The target is a DUF1971 domain-containing protein from Methylibium sp. Its site combines strands, loops and a short helix, which form a hydrophobic patch bordered by polar and charged side chains.

Target sequence: MKRSSASEPSHSTPVFDQATLPAALRRERRTEPGVWGVIRMLEAQVQLSFMDPPQTKILSRGSPGLLLPDQPHLVEPIGAMRMQVEFYERLPKA

Starting minibinder, 89 residues: GLAEFEFVAKVLDDVKKLGDKVPLEELKKLVELAAKDPDANVDFMGKLDALAREDKELFDRVFERFMEAAKDFPEIQADLKEVKDRYDQ

Structure prediction before any mutation:
């Protein structure tokens, strides 16, 4: 059945650009327990940094970012960009 | 989770309908959620930014009410000011 599958988010944020990206995403944070996030780039790039274990990724339109529950991370724009965050209640299908 | 995102949406919809007549207690509950749930915080700030872009007059009317609701949450006060500063000329 196609009910509540991980291929569709339970919620999507508004689109953010480099000026509107909320401070909570730019400071070290964790997704809530039981929540997965996907950072989807609509234009250009951001840097996604994880702290445990340390890892840095450049996200782009073809390379979204997966956020696991309770995983510390932060986002830094690499200049002008557009992105949206999707939230899931189970492991998303990338 | 979903319940928290629905509450964010509900409060912002109430703000659009009632303006500065939205009960302070409802605004306080949203601020408290945003202080403890970073996912809800991100969604709230995004929707608040959209409100400020779409209806600056309404945003300006409710901004001080949100700041009052956030009086014990300096981090949320800073987040709110970031939105307001973006749209002040």

The binder's third helix lies across the site, setting V42 against target F16 and L25, with binder D39 and D43 making polar contacts nearby. The first helix contributes F5, and the fifth reaches target A19, T20, R26 and R27. All structures and effects on binding described here are computed predictions, not laboratory measurements.

Every mutation is in the binder. Each mutant is made from, and compared with, the parent, meaning the best design so far.

## Mutant 1

K to L at position 36, D to A at 39 and D to N at 43 together rank far worse. In the parent, D39 forms a salt bridge with target R29 and a hydrogen bond to the target's E32 backbone, D43 hydrogen-bonds to target H11, and K36 only grazes the target. The mutant cannot be placed reliably, plausibly because both aspartates are gone.

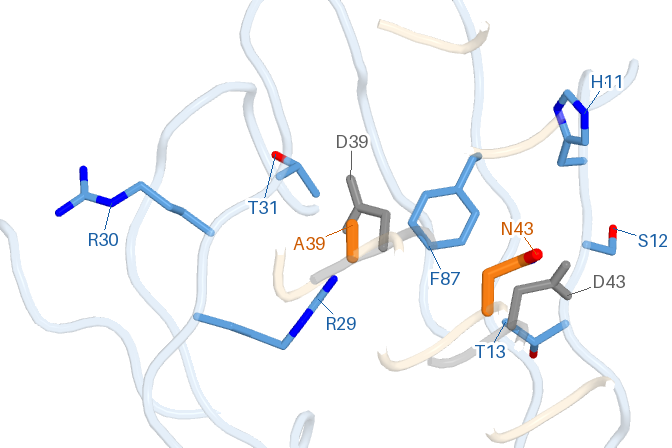
D to A at 39 and D to N at 43, old side chains gray and new orange, with target H11, R29 and F87 in blue. The close-ups each come from a single predicted structure, whose polar contacts are dashed; the description keeps to bonds found in a majority of the models.

## Mutant 2

With D to F at position 39 and M to V at 45, the design ranks worse. The phenylalanine lies against target T31, V35, L67 and F87 but gives up the aspartate's polar bonds, while valine still meets target P22. Binder D79 also loses its salt bridge to target R27. The added packing apparently fails to cover the losses.

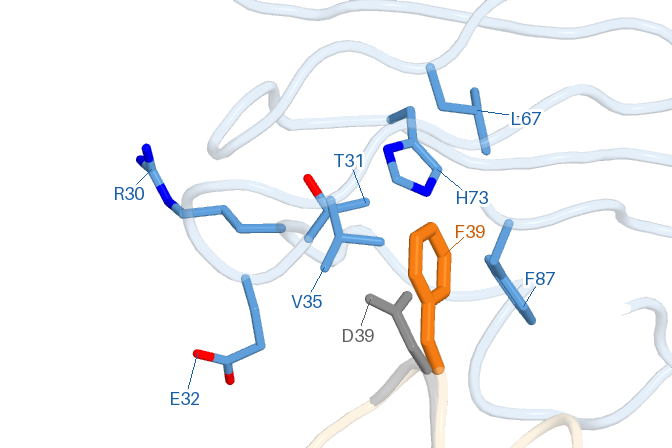
D to F at 39, among target T31, V35, L67 and F87.

## Mutant 3

Changing D to N at position 39 and D to S at 43 ranks far worse, and no dependable complex emerges. Both replacements can form hydrogen bonds, so polarity alone seems insufficient. The charge or geometry of at least one aspartate probably matters.

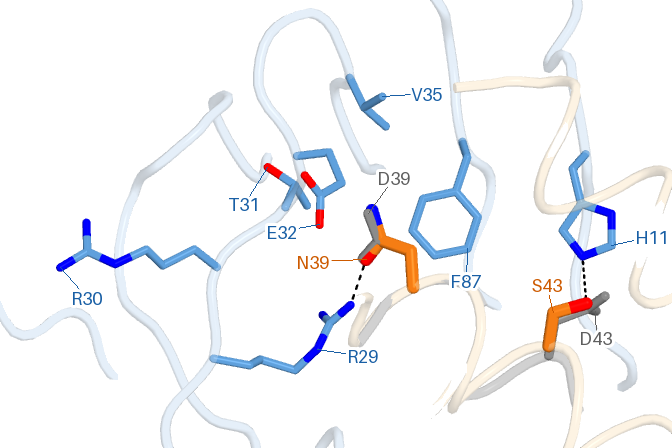
D to N at 39 and D to S at 43, near target H11, R29 and E32.

## Mutant 4

V to I at position 42 ranks better and gives a new parent. Valine touches target F16 and L25, whereas isoleucine also reaches T13, P22, V85 and F87. One extra carbon appears to fill this hydrophobic hollow more completely, outweighing a lost contact between binder N41 and target A24.

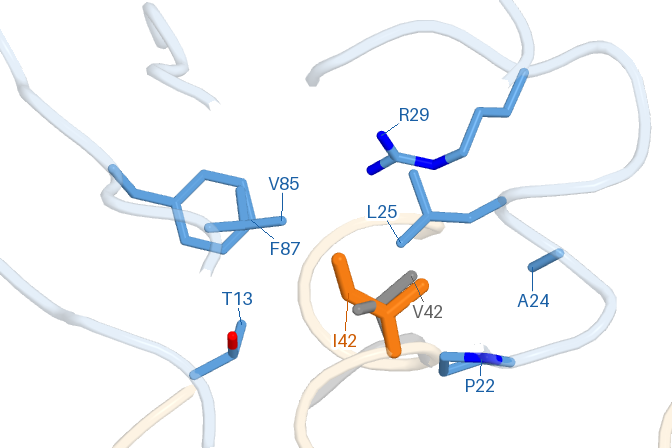
V to I at 42, surrounded by target T13, P22, L25, V85 and F87.

## Mutant 5

F to I at position 5, paired with R to T at 86, ranks far worse. The parent's F5 rests on target H11 and F87, and its R86 touches target T20 and hydrogen-bonds to the backbone of A19. The mutant has no trustworthy docking to show which change is responsible.

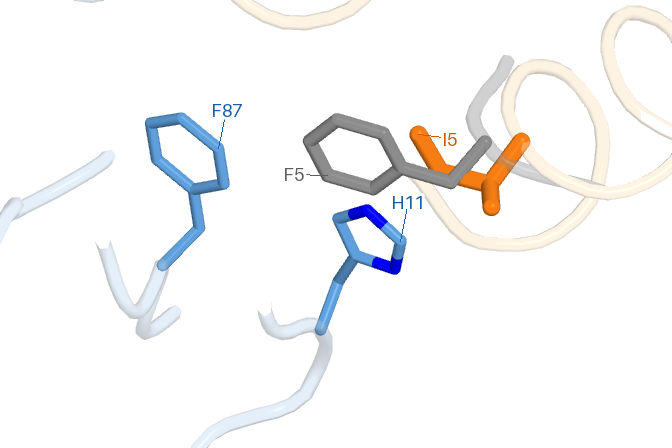
F to I at 5, beside target H11 and F87.

## Mutant 6

The combination of F to T at position 5, P to D at 38 and D to Y at 43 ranks worse. Threonine hydrogen-bonds to target H11 but loses F87, and tyrosine leans on target H11 and S12 without the former hydrogen bond. Binder D38 adds a backbone hydrogen bond to target E32, which apparently does not compensate.

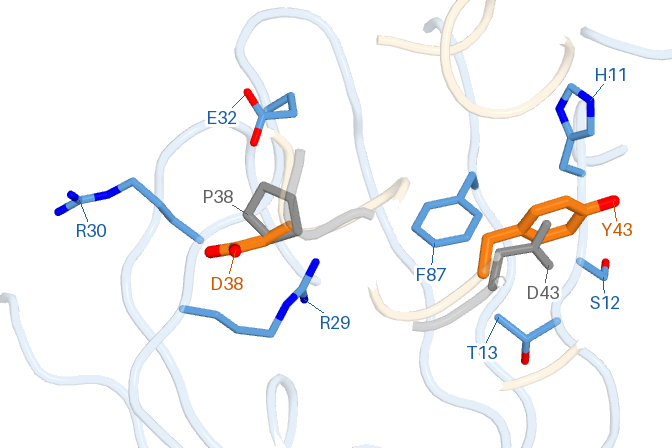
D to Y at 43 and P to D at 38, with target H11, S12, R29 and E32.

## Mutant 7

On its own, F to I at position 5 ranks far worse, enough to account for mutant 5. Isoleucine still touches target H11 and F87, so the contacts alone do not explain the drop. A flat aromatic side chain probably fits these two rings better than a branched one.

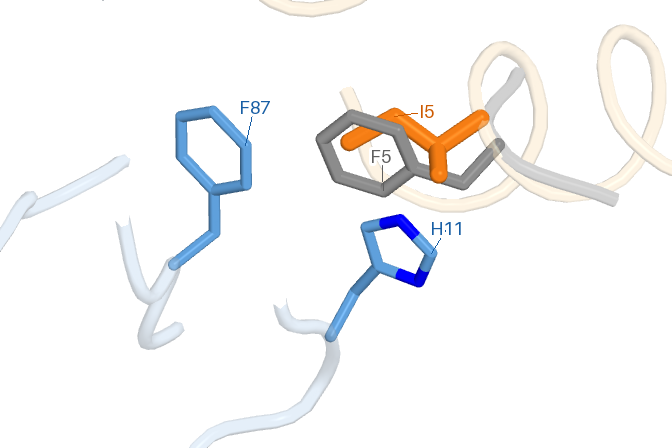
F to I at 5, facing target H11 and F87.

## Mutant 8

A mutant with D to N at position 39, E to P at 75 and R to F at 86 ranks far worse and finds no reliable placement. It removes the charges that pair with target R29 and R27, as well as the donor to the target's A19 backbone. Proline may also distort the binder's fifth helix.

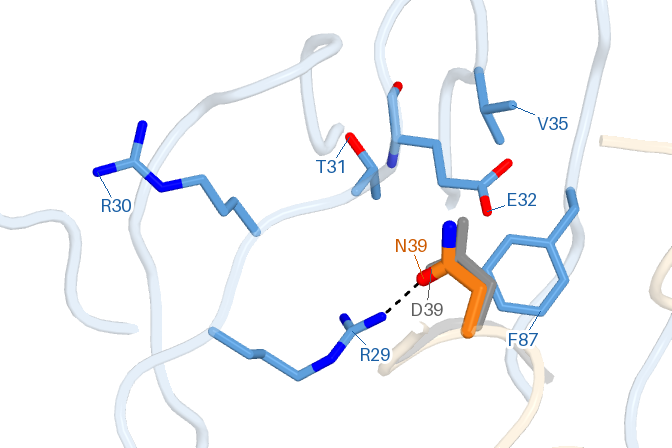
D to N at 39, near target R29, T31 and E32.

## Mutant 9

F to L at position 5, D to S at 37 and R to E at 86 rank far worse, leaving the binding mode uncertain. Losing the ring against target H11 and F87 is a likely cause, although glutamate also cannot donate arginine's hydrogen bond. The effect of serine near target E32 cannot be separated out.

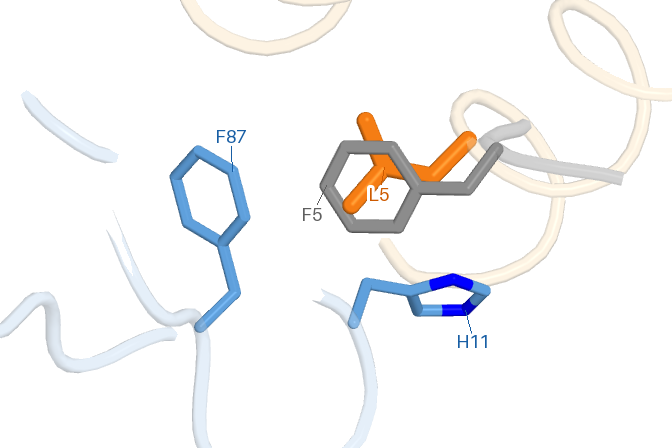
F to L at 5, next to target H11 and F87.

## Mutant 10

The design ranks far worse with D to T at position 39 and E to F at 82. These acidic residues pair with target R29 and R26 in the parent, and without them no convincing complex forms. Threonine may also be poorly shaped to reach the target's E32 backbone.

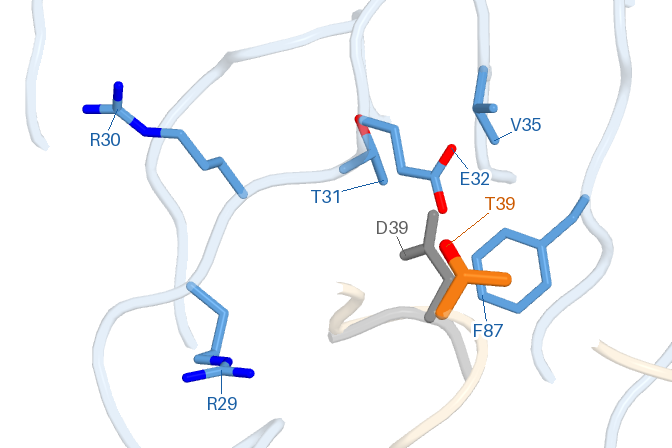
D to T at 39, with target R29, T31, E32 and F87.

## Mutant 11

D to E at position 14 and G to A at 46 rank worse. Position 14 has no lasting contact with the target. Alanine presses on target P14 and F16, which glycine only brushes, while binder I42 loses target T13, V85 and F87. The new methyl group may prop the helix away from the hollow.

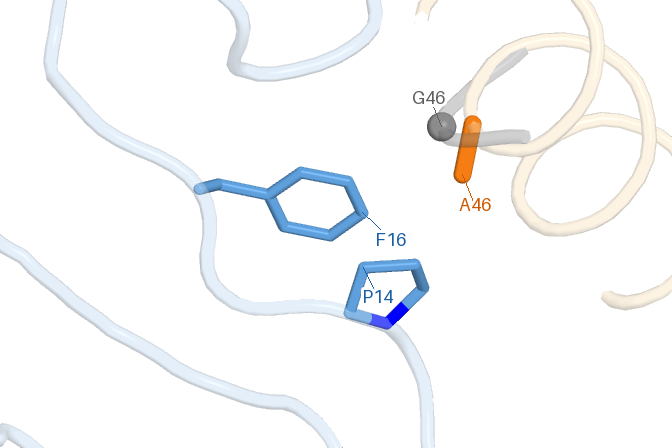
G to A at 46, opposite target P14 and F16.

## Mutant 12

Together, E to K at position 26, D to N at 37 and E to D at 54 rank better, and all are carried forward. Asparagine keeps the contact with target E32 while removing a negative charge beside it. Relief of repulsion is the likeliest explanation, since the other two positions make no steady target contact, but it is not tested alone.

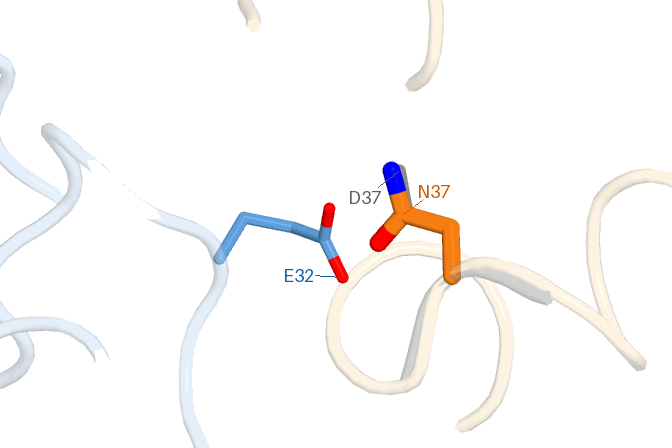
D to N at 37, beside target E32.

## Mutant 13

D to R at position 43 with E to V at 75 ranks far worse. Arginine bonds to the target's S12 backbone in place of H11, and valine forfeits the salt bridge to target R27. Binder I42 loses target T13 and P22, while binder E4 and D39 approach the like-charged target E32, suggesting an unfavorable shift of the interface.

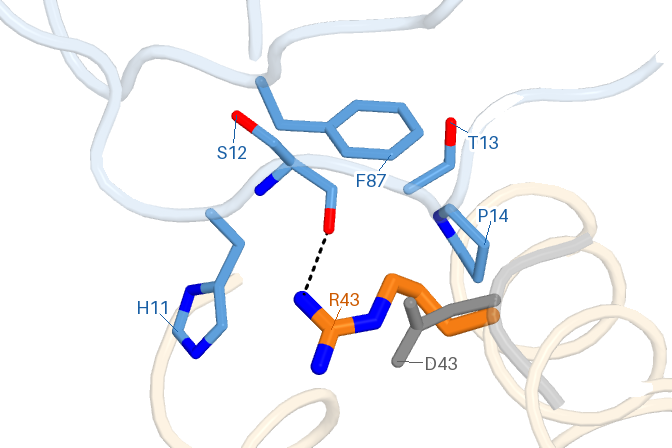
D to R at 43, near target H11, S12 and T13.

## Mutant 14

With L to F at position 2 and E to D at 6, the mutant ranks better and becomes the parent. Leucine meets only target S10, but phenylalanine extends to V35, F87, Y88 and E89. This broader packing plausibly explains the gain, though an indirect effect from position 6, which has no stable target contact, remains possible.

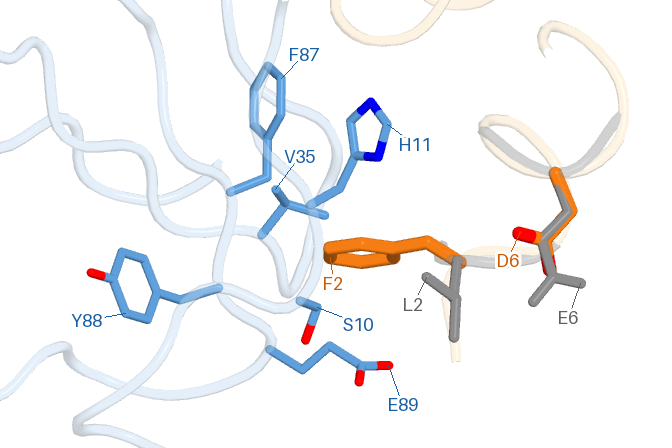
L to F at 2 and E to D at 6, with target S10, V35, F87, Y88 and E89.

## Mutant 15

I to M at position 42 and R to S at 86 rank far worse. Methionine stays in the hollow, exchanging target P22 for F16, while serine loses the hydrogen bond to target A19 and the contact with T20. Binder D39 also nears the negative charge of target E32. Methionine's flexibility, the missing arginine or both could be responsible.

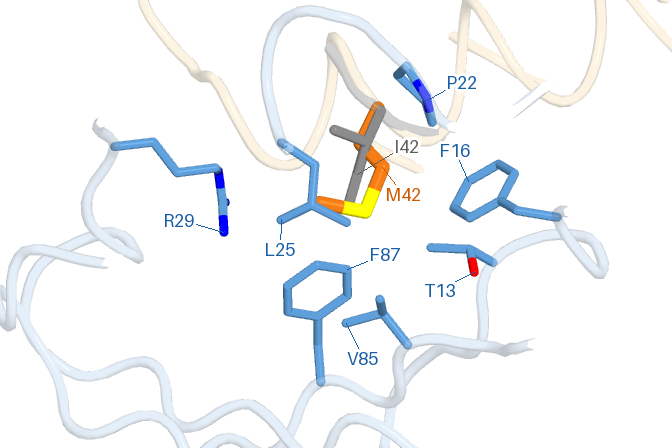
I to M at 42, among target F16, P22, L25 and F87.

## Mutant 16

Combining F to L at position 5 with I to Y at 42 ranks far worse, with no credible arrangement of the two proteins. Tyrosine may be too large and polar for the space by target L25 and V85, and leucine again removes the ring that meets target H11 and F87.

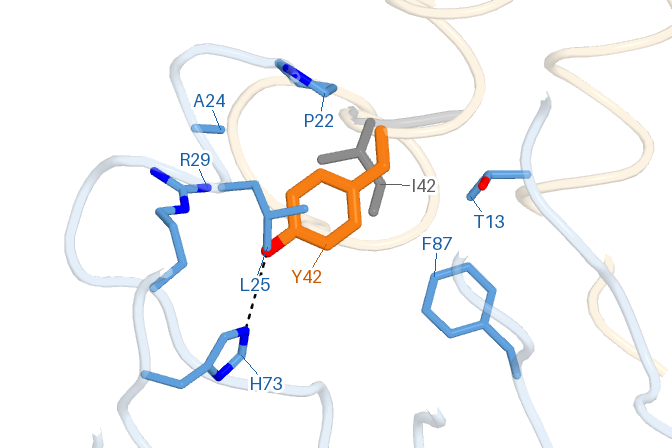
I to Y at 42, with target T13, P22, L25 and F87.

## Mutant 17

D to N at position 39 and D to A at 43 rank far worse, and the binder's position is again unresolved. The improvements accumulated elsewhere apparently cannot replace this aspartate pair and its bonds to target R29, E32 and H11.

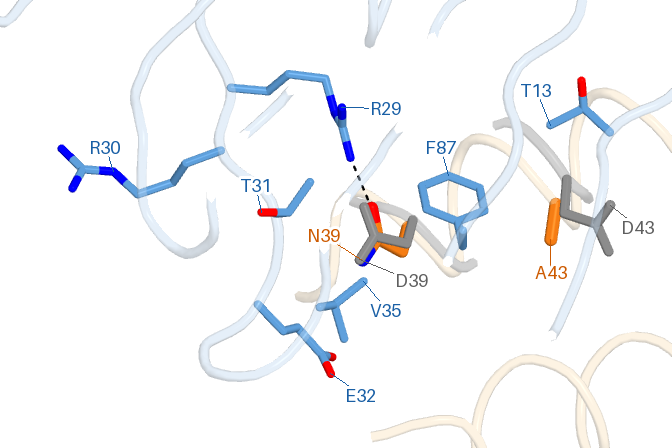
D to N at 39 and D to A at 43, near target R29, T31, E32 and F87.

## Mutant 18

F to E at position 2 and M to L at 45 rank better, and both are kept. Glutamate gives up the phenylalanine's packing and only skims target S10, while leucine retains target P22. Binder P38 gains target R30, T31 and E32, although binder D39 loses its salt bridge to target R29. The helix may sit more favorably, but the contacts offer no clear explanation.

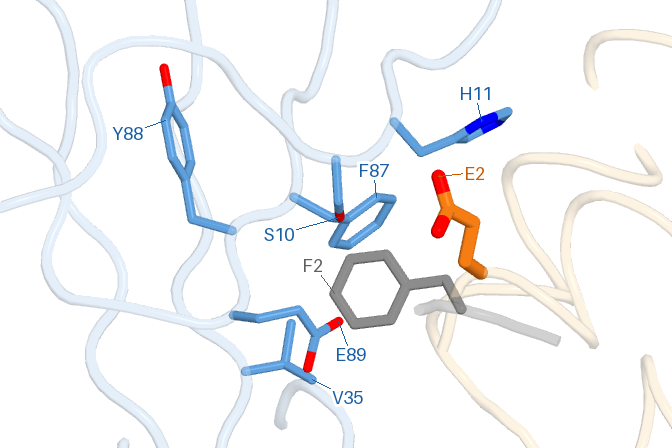
F to E at 2, with target S10, V35, F87 and E89.

## Mutant 19

The pairing of F to M at position 5 and N to S at 41 ranks far worse. Methionine still touches target H11 and F87, and serine loses only a marginal contact with target A24. Binder D43, however, parts from target H11, and binder D39 regains its salt bridge but nears the like-charged target E32. The aromatic ring may help organize the contacts around that histidine.

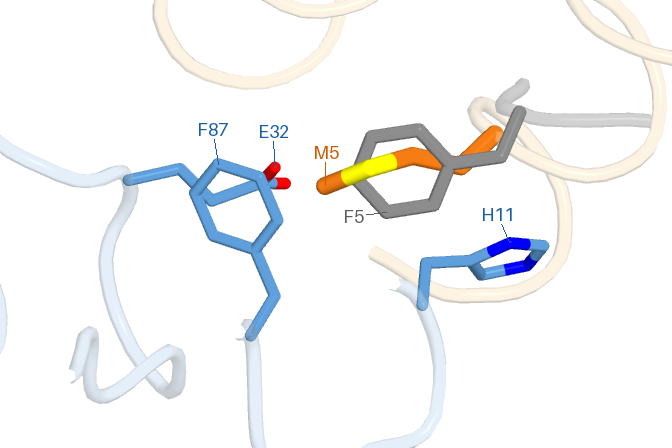
F to M at 5, with target H11, E32 and F87.

## The resulting design

Mutant 18 is the best overall and ranks far better than the start. It carries L to E at position 2 (by way of F), E to D at 6, E to K at 26, D to N at 37, V to I at 42, M to L at 45 and E to D at 54.

Final sequence: GEAEFDFVAKVLDDVKKLGDKVPLEKLKKLVELAAKNPDANIDFLGKLDALARDDKELFDRVFERFMEAAKDFPEIQADLKEVKDRYDQ

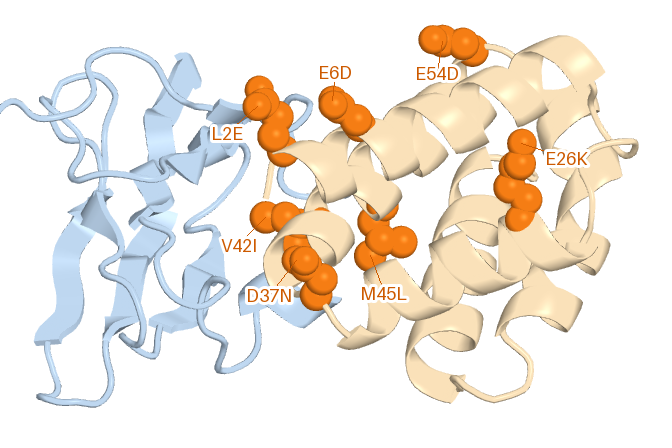
The final complex, with the target pale blue, the binder pale orange and side chains that differ from the start as orange spheres.

## What the target asks of a binder

The predictions favor isoleucine at binder position 42, filling the hollow lined by target P22, L25, V85 and F87, and phenylalanine at position 5, against target H11 and F87. Single mutations support both choices.

The remaining preferences are inferred from combined mutations. Aspartate is favored at binder position 39, bonding to the target's E32 backbone, and at 43, bonding to target H11. The salt bridge to target R29 appears dispensable. Arginine suits binder position 86, where it reaches the target's A19 backbone, as does neutral asparagine at 37 beside target E32 and leucine at 45 against target P22. Position 2 need not be hydrophobic.

For predicted binding, it is best to avoid a non-aromatic residue at binder position 5 or replacement of either aspartate, and probably also a negative charge at 37, a bulkier or more flexible residue at 42, and added bulk at 46. New contacts seem to be worth little when they come at the expense of these central ones.